Designing a minibinder against a type II secretion system protein

The target, a type II secretion system protein from Candidatus Caldatribacterium: MLTAAAIVVILLSQEITFHVRTINAYLREYQEEYTREGVLIEAVALLEEKGEGFVATNLPSSFAPSYAFTITSDTITLTKDREVVLRAGIRWEGKKLSVVYVENNFVRPFSQ

The starting binder, 70 residues long: SLEAFIEFPKRVNKILNEIFAIQDKIVELAESGDESDLEEIAELVEEVKKKLKNQEKLRKAYAKLRKKNN

Predicted complex (target, then binder):
């Protein structure tokens, strides 16, 4: 037979677990967003170094090896585990490279 | 520079991974349902809060660095 004190401890344990797991999921999604930014910066820097005309297909990121980037004449596309997670439009103005848009609606909602 | 921008994501990821390890311990203790573990859980929660503050400081430093390099 459970005492009132034991019931309270069980309820507290459930609340703690729920909140910790909720915060963990938020922080993991935040980590993914931050990692995508770092990989994009890496890809932009490589392209600036190589110059206009450089292309790459599924080149692994040195910063985050589970990611890869593909560079075309007008886009940088990031993949993770072979799924597209971000696409950036690029434009050259002389030797200056500009990112003109970023599309990241490929990421699935947390609950689905 | 590239090194500065890449180093900040690496440092943030390190702190987040430390937080995840602490969170795993908190869940392990909480799921045991042992009242004697509540004080240790509270200490671990405070450690997570401290590390979250450190992560936020890094985010602010990174934002300032981006402004200076524009």
């Amino acid at each position: 037979m459970l005492t009132a004190a034991a019931i309270v401890v069980i309820l507290l344990s459930q609340e703690i677990t729920f909140h910790v797991r909720t915060i963990n999921a938020y922080l993991r999604e935040y980590q993914e967003e931050y990692t995508r930014e770092g990989v994009l910066i890496e890809a932009v820097a490589l392209l600036e170094e190589k110059g206009e005309g450089f292309v790459a297909t599924n080149l692994p990121s040195s910063f985050a090896p589970s990611y890869a980037f593909t560079i075309t004449s007008d886009t940088i596309t990031l993949t993770k585990d072979r799924e597209v997670v971000l696409r950036a439009g690029i434009r050259w103005e002389g030797k200056k490279l500009s990112v003109v848009y970023v599309e990241n609606n490929f990421v699935r909602p947390f609950s689905q | 520079s590239l090194e500065a921008f890449i180093e900040f994501p690496k440092r943030v990821n390190k702190i987040l991974n430390e937080i995840f390890a602490i969170q795993d311990k908190i869940v392990e203790l909480a799921e045991s349902g042992d009242e004697s573990d509540l004080e240790e859980i509270a200490e671990l929660v405070e450690e997570v809060k401290k590390k979250l503050k450190n992560q936020e400081k890094l985010r602010k430093a990174y934002a300032k660095l981006r402004k200076k390099n524009n």

The site runs along a helical stretch of the target from Val9 to Glu48 and includes the loop residue Phe63. The binder lays two helices against it. All structures and outcomes here are computed, and none has been measured. Each trial edits the parent, meaning the best design up to that point.

1. The binder takes leucine in place of Asn13, which hydrogen-bonds to target Thr35, and asparagine in place of Gly33, a loop residue grazing target Val9. Given these edits, the variant is expected to surpass the parent in binding the target. Leu13 packs against the target's Gln31, Tyr34 and Phe63, and Asn33 reaches its Ile10. A greasy side chain probably suits those aromatic neighbours, though either edit could be responsible. Both carry forward.

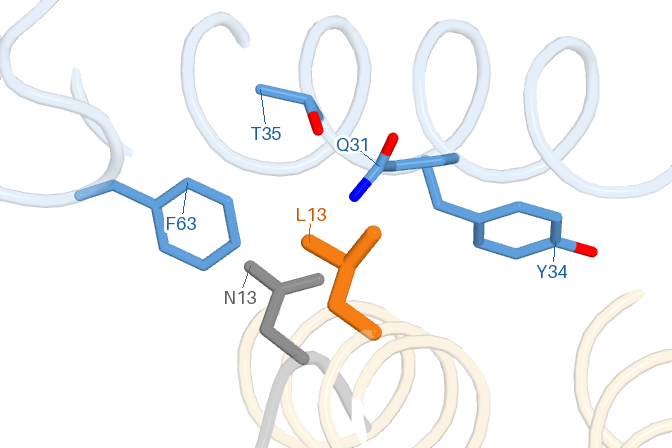
Leucine in place of binder Asn13 near target Gln31, Tyr34, Thr35 and Phe63, with the old side chain gray, the new one orange and target residues blue. Dashes in these pictures mark polar contacts in a single prediction; the description keeps to bonds found in a majority of the models.

2. Glutamine goes in place of binder Phe20, which lies against target Asn24, Leu27 and Arg28. The target is predicted to find this an essentially unchanged partner. Gln20 only brushes the surface, but new hydrogen bonds from binder Gln23 to the backbone of target Val20, and from binder Arg59 to target Tyr26, may compensate. The parent stays.

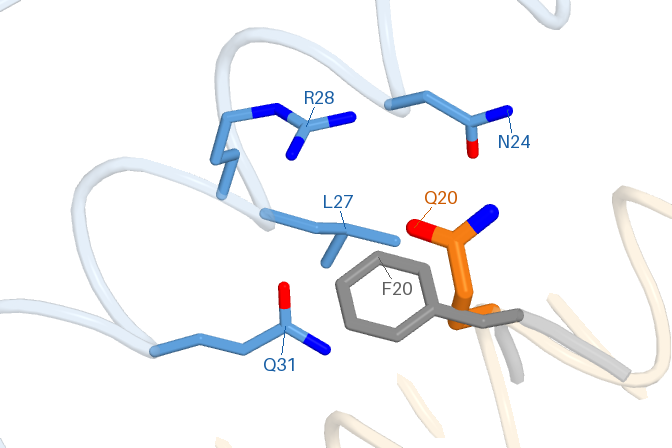
Glutamine in place of binder Phe20, with target Asn24, Leu27, Arg28 and Gln31.

3. The binder gets valine in place of Ile26, which skims target Ile16 and Val20, and glutamate in place of Arg59, which packs on target Tyr30 and Tyr34 and hydrogen-bonds to Tyr30. Predicted affinity decreases relative to the parent. Val26 remains peripheral, while Glu59 packs and hydrogen-bonds with Tyr34 alone. Losing Tyr30 is a plausible cause, although the edits are not separated. Neither is kept.

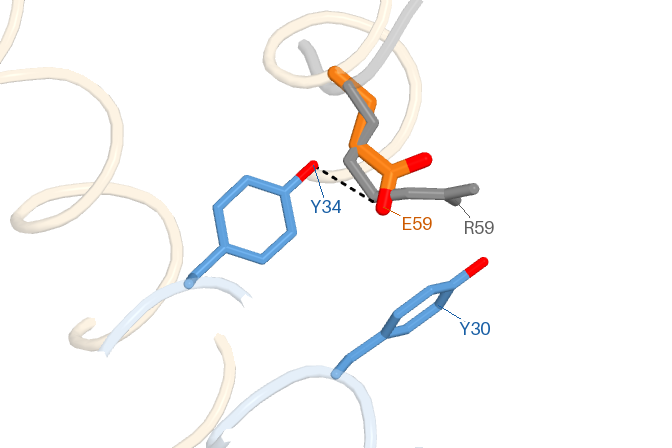
Glutamate in place of binder Arg59, with target Tyr30 and Tyr34.

4. Phenylalanine goes in place of Gln55, on the binder's second helix, where the glutamine hardly reaches target Leu27. The variant is predicted to gain affinity. Phe55 packs against both Leu27 and Tyr30 of the target, so the ring probably covers a hydrophobic patch that the polar side chain left underused. This single edit joins the parent.

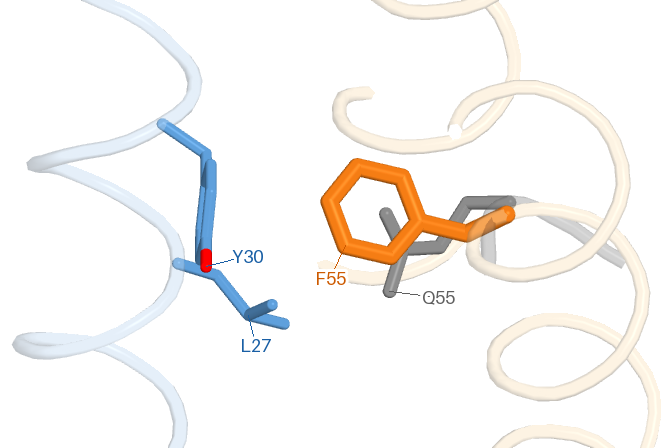
Phenylalanine in place of binder Gln55, with target Leu27 and Tyr30.

5. The binder takes arginine in place of Phe5, which rests on target Ile41, and leucine in place of Val27, which rests on target Val20. The modelled complex binds more tightly than the parent's. Arg5 forms a salt bridge with target Glu48, and the binder's longer Leu27 spans target Thr17, Val20 and Arg21. The charge pair, the broader packing or both could account for the gain. Both edits carry forward.

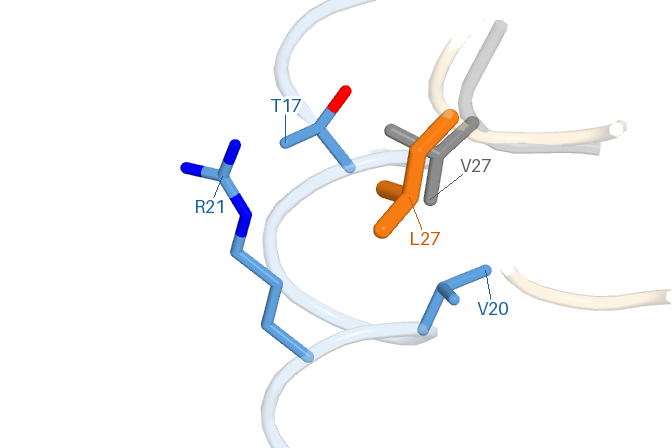
Leucine in place of binder Val27, with target Thr17, Val20 and Arg21.

6. Isoleucine goes in place of binder Leu16, which contacts target Leu27, Tyr30 and Gln31, and asparagine in place of binder Gln23, which packs on target Val20 and Asn24 and hydrogen-bonds to the latter. The variant is expected to roughly equal the parent. Both new residues keep the same partners, as might be anticipated from such similar chemistry. The parent is retained.

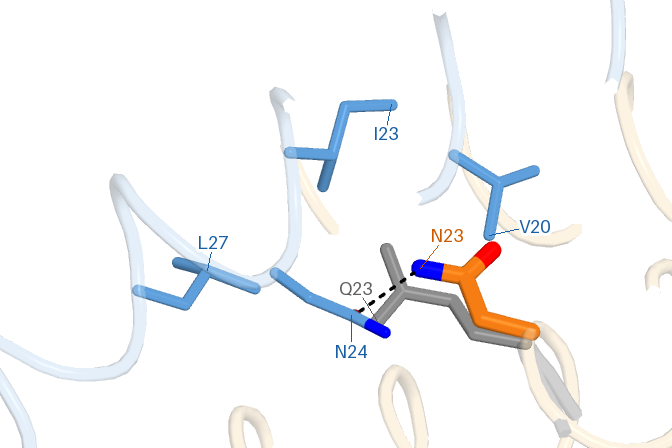
Asparagine in place of binder Gln23, with target Val20, Ile23, Asn24 and Leu27.

7. The binder gets glutamine in place of Pro9, which sits against target Gly38, and valine in place of Leu27, which covers target Thr17, Val20 and Arg21. The target is predicted to find this a looser partner. Gln9 spreads onto target Tyr34, Glu37 and Phe63, but Val27 holds only Val20, and binder Arg5 trades target Glu48 for Glu37. Either the reduced packing or the rearrangement may be the cost. Both edits are dropped.

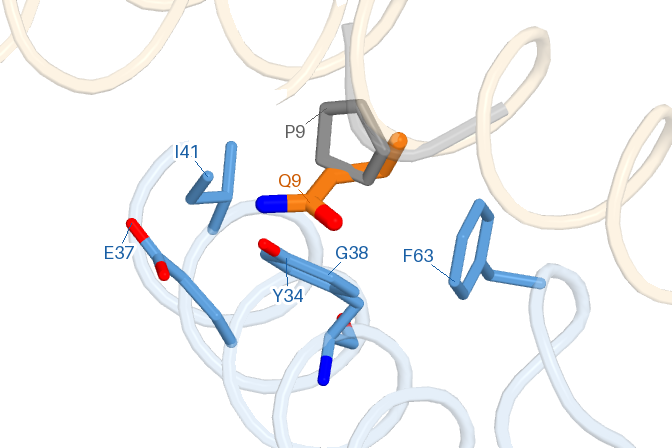
Glutamine in place of binder Pro9, with target Tyr34, Glu37, Gly38, Ile41 and Phe63.

8. Glutamine goes in place of binder Arg5, the partner of target Glu48, and methionine in place of binder Leu16, which touches target Leu27, Tyr30 and Gln31. Computed affinity falls below the parent's. Met16 keeps those neighbours, whereas Gln5 merely grazes target Ile41. The missing salt bridge is the natural suspect, but binder Gln23 also loses its hydrogen bond to target Asn24, and methionine may contribute. The parent stands.

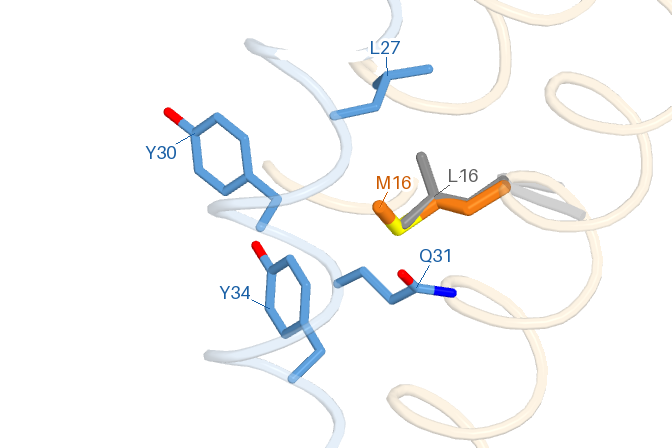
Methionine in place of binder Leu16, with target Leu27, Tyr30, Gln31 and Tyr34.

9. The binder takes arginine in place of Lys10, which leans on target Phe63, and isoleucine in place of Leu16, beside target Leu27, Tyr30 and Gln31. The variant is predicted to keep about the parent's affinity. Ile16 again preserves the packing, while Arg10 has little contact with Phe63, suggesting that the lysine's contact is not critical. Neither edit is adopted.

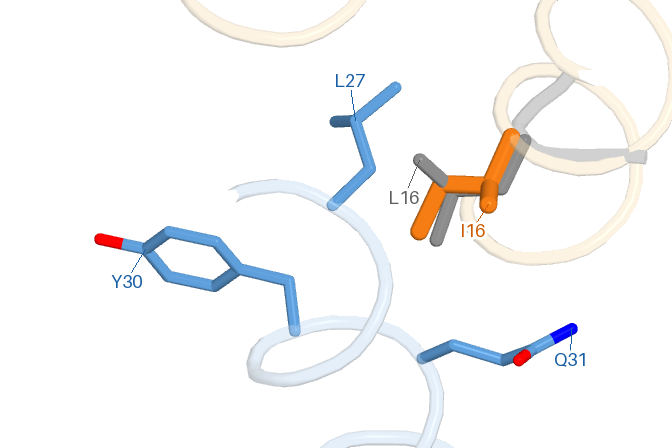
Isoleucine in place of binder Leu16, with target Leu27, Tyr30 and Gln31.

10. Proline goes in place of Asn70, the binder's last residue, which has no lasting contact with the target. The modelled complex binds about as tightly as the parent's. Pro70 also stays clear of the target, and a chain end offers little helix for it to disturb. The parent is unchanged.

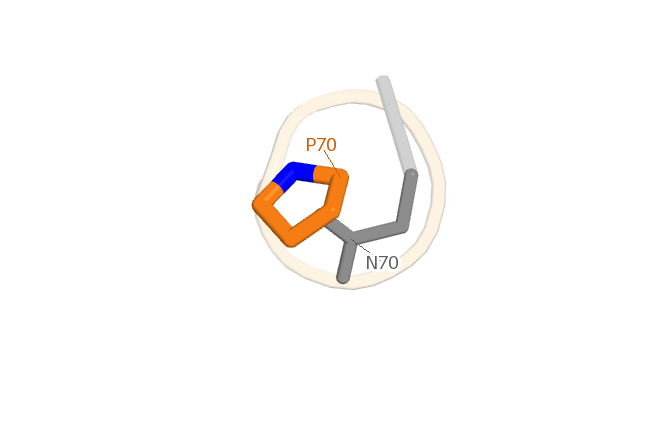
Proline in place of binder Asn70, with the old binder laid onto the new pose and no target residue close enough to draw.

11. Tyrosine goes in place of binder Arg59, which in this parent packs on and hydrogen-bonds to both target Tyr30 and Tyr34. The variant is expected to fall short of the parent. Tyr59 packs on Tyr34 alone and makes neither hydrogen bond. Arginine's flexible stem and multiple donors probably serve the two tyrosines better than a rigid ring can. Arg59 stays.

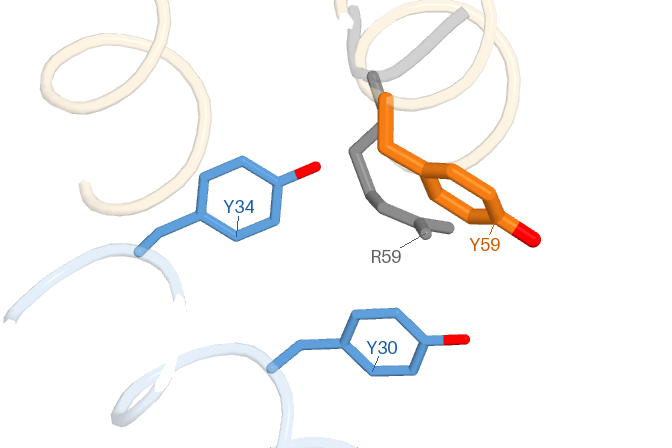
Tyrosine in place of binder Arg59, with target Tyr30 and Tyr34.

12. The binder gets asparagine in place of Gln23, which meets target Val20 and Asn24, and alanine in place of Asp24, which makes no steady contact. The target is predicted to find this much the same partner. Asn23 retains the packing and the hydrogen bond to target Asn24, and Ala24 remains off the interface, so little seems to change. The parent stays.

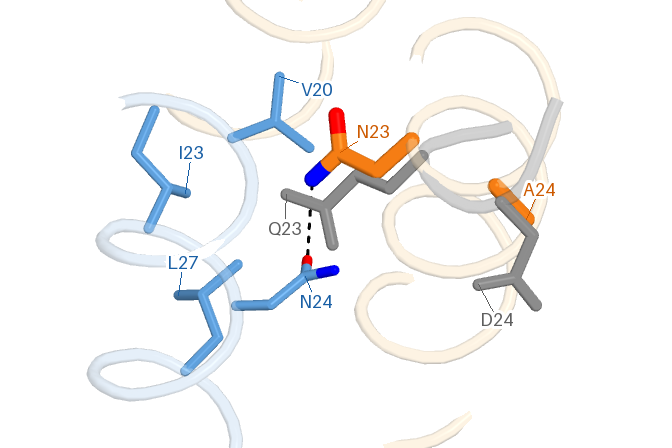
Asparagine in place of binder Gln23 and alanine in place of binder Asp24, with target Val20, Ile23, Asn24 and Leu27.

13. Isoleucine goes in place of binder Leu27, which lies over target Thr17, Val20 and Arg21. Predicted affinity is more or less maintained. Ile27 reaches all three, unlike valine, suggesting that size matters more here than where the side chain branches. The parent keeps its leucine.

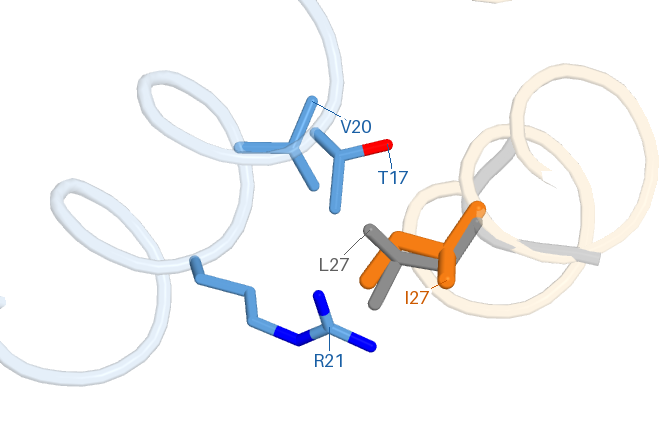
Isoleucine in place of binder Leu27, with target Thr17, Val20 and Arg21.

14. The binder takes asparagine in place of Gln23, next to target Val20 and Asn24, together with isoleucine in place of Leu27, next to target Thr17, Val20 and Arg21. The variant is predicted to hold roughly the parent's affinity. Both positions keep their contacts, which probably explains why the two conservative edits are tolerated together. Neither carries forward.

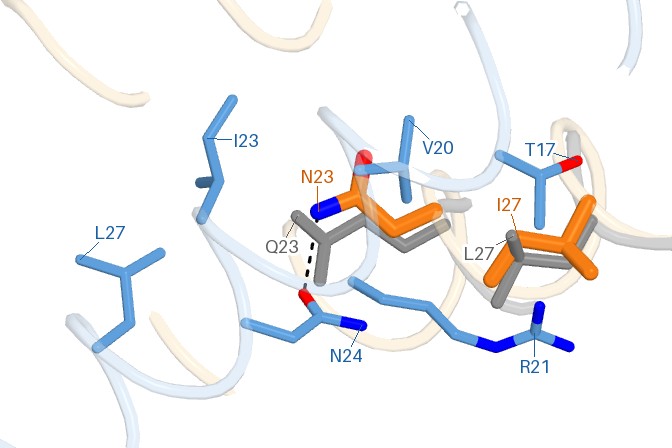
Asparagine in place of binder Gln23 and isoleucine in place of binder Leu27, with target Thr17, Val20, Arg21, Ile23, Asn24 and Leu27.

15. Leucine goes in place of binder Phe8, a first-helix residue with no persistent target contact. The modelled complex is about as tight as the parent's. Leu8 makes no such contact either. Binder Arg59 loses its hydrogen bond to target Tyr34, as it also does in trials 6 and 9, so that bond looks dispensable. The parent is retained.

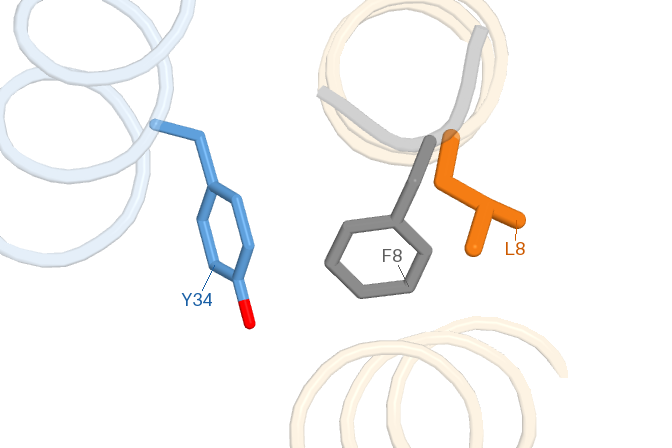
Leucine in place of binder Phe8, with target Tyr34.

16. Proline goes in place of binder Ile19, which packs on target Leu27 from the middle of the first helix. The variant is expected to fall far short of the parent. Pro19 still touches that leucine, and the contacts do little to explain so large a loss. Proline lacks a backbone hydrogen-bond donor, so it probably strains the helix that carries much of the interface. The edit is discarded.

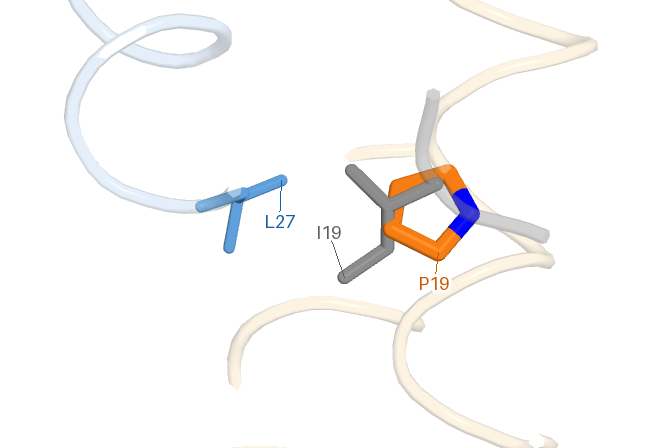
Proline in place of binder Ile19, with target Leu27.

17. The binder gets asparagine in place of Pro9, which lies on target Gly38, and tyrosine in place of Arg59, which engages target Tyr30 and Tyr34. The target is predicted to find this a looser partner. Asn9 contacts target Tyr34 and Phe63, and binder Arg5 again switches from target Glu48 to Glu37. Tyr59 packs on both tyrosines but hydrogen-bonds to neither. Because that edit is unfavorable alone, the effect of Asn9 is unclear. Neither is kept.

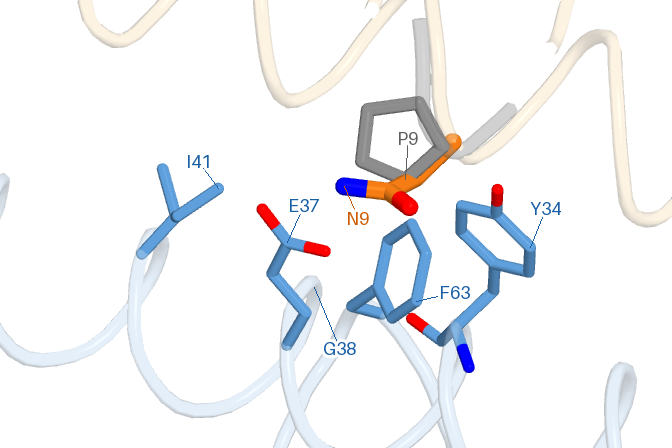
Asparagine in place of binder Pro9, with target Tyr34, Glu37, Gly38, Ile41 and Phe63.

The best design overall comes from trial 5. It carries Arg5, Leu13, Leu27, Asn33 and Phe55, has a confidently modelled interface, and is predicted to bind far better than the starting design.

Its sequence: SLEARIEFPKRVLKILNEIFAIQDKILELAESNDESDLEEIAELVEEVKKKLKNFEKLRKAYAKLRKKNN

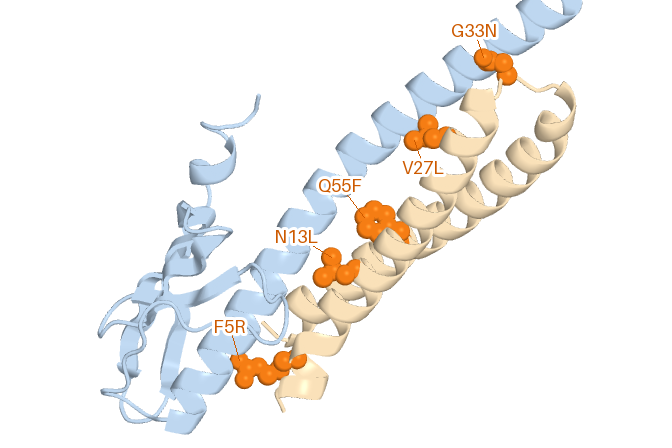
The whole final complex, with the target pale blue, the binder pale orange and side chains that differ from the start as orange spheres.

For this target, the predictions favor hydrophobic coverage along the helix, supported by well-placed polar groups. The clearest single-edit evidence is for phenylalanine at binder position 55, against target Leu27 and Tyr30, and for arginine at 59, hydrogen-bonded to target Tyr30. They also favor leucine at binder 13 beside target Tyr34 and Phe63, leucine or isoleucine at 27 over target Val20, and arginine at 5 facing target Glu48, although these gains, like that of Asn33, come from paired edits.

Leucine or isoleucine suits binder position 16, and glutamine or asparagine suits 23, opposite target Asn24. Binder Tyr62 and Arg66 hold target Glu37 in both the starting and final models but are untested, while positions 8, 10, 20, 24 and 70 tolerate the edits tried.

The predictions argue most strongly against proline at binder position 19, in mid-helix, and also against tyrosine at 59. Glutamate at 59, glutamine at 5, methionine at 16, valine at 26 or 27 and amides in place of Pro9 call for caution, since each appears in a pair of edits that lowers predicted affinity.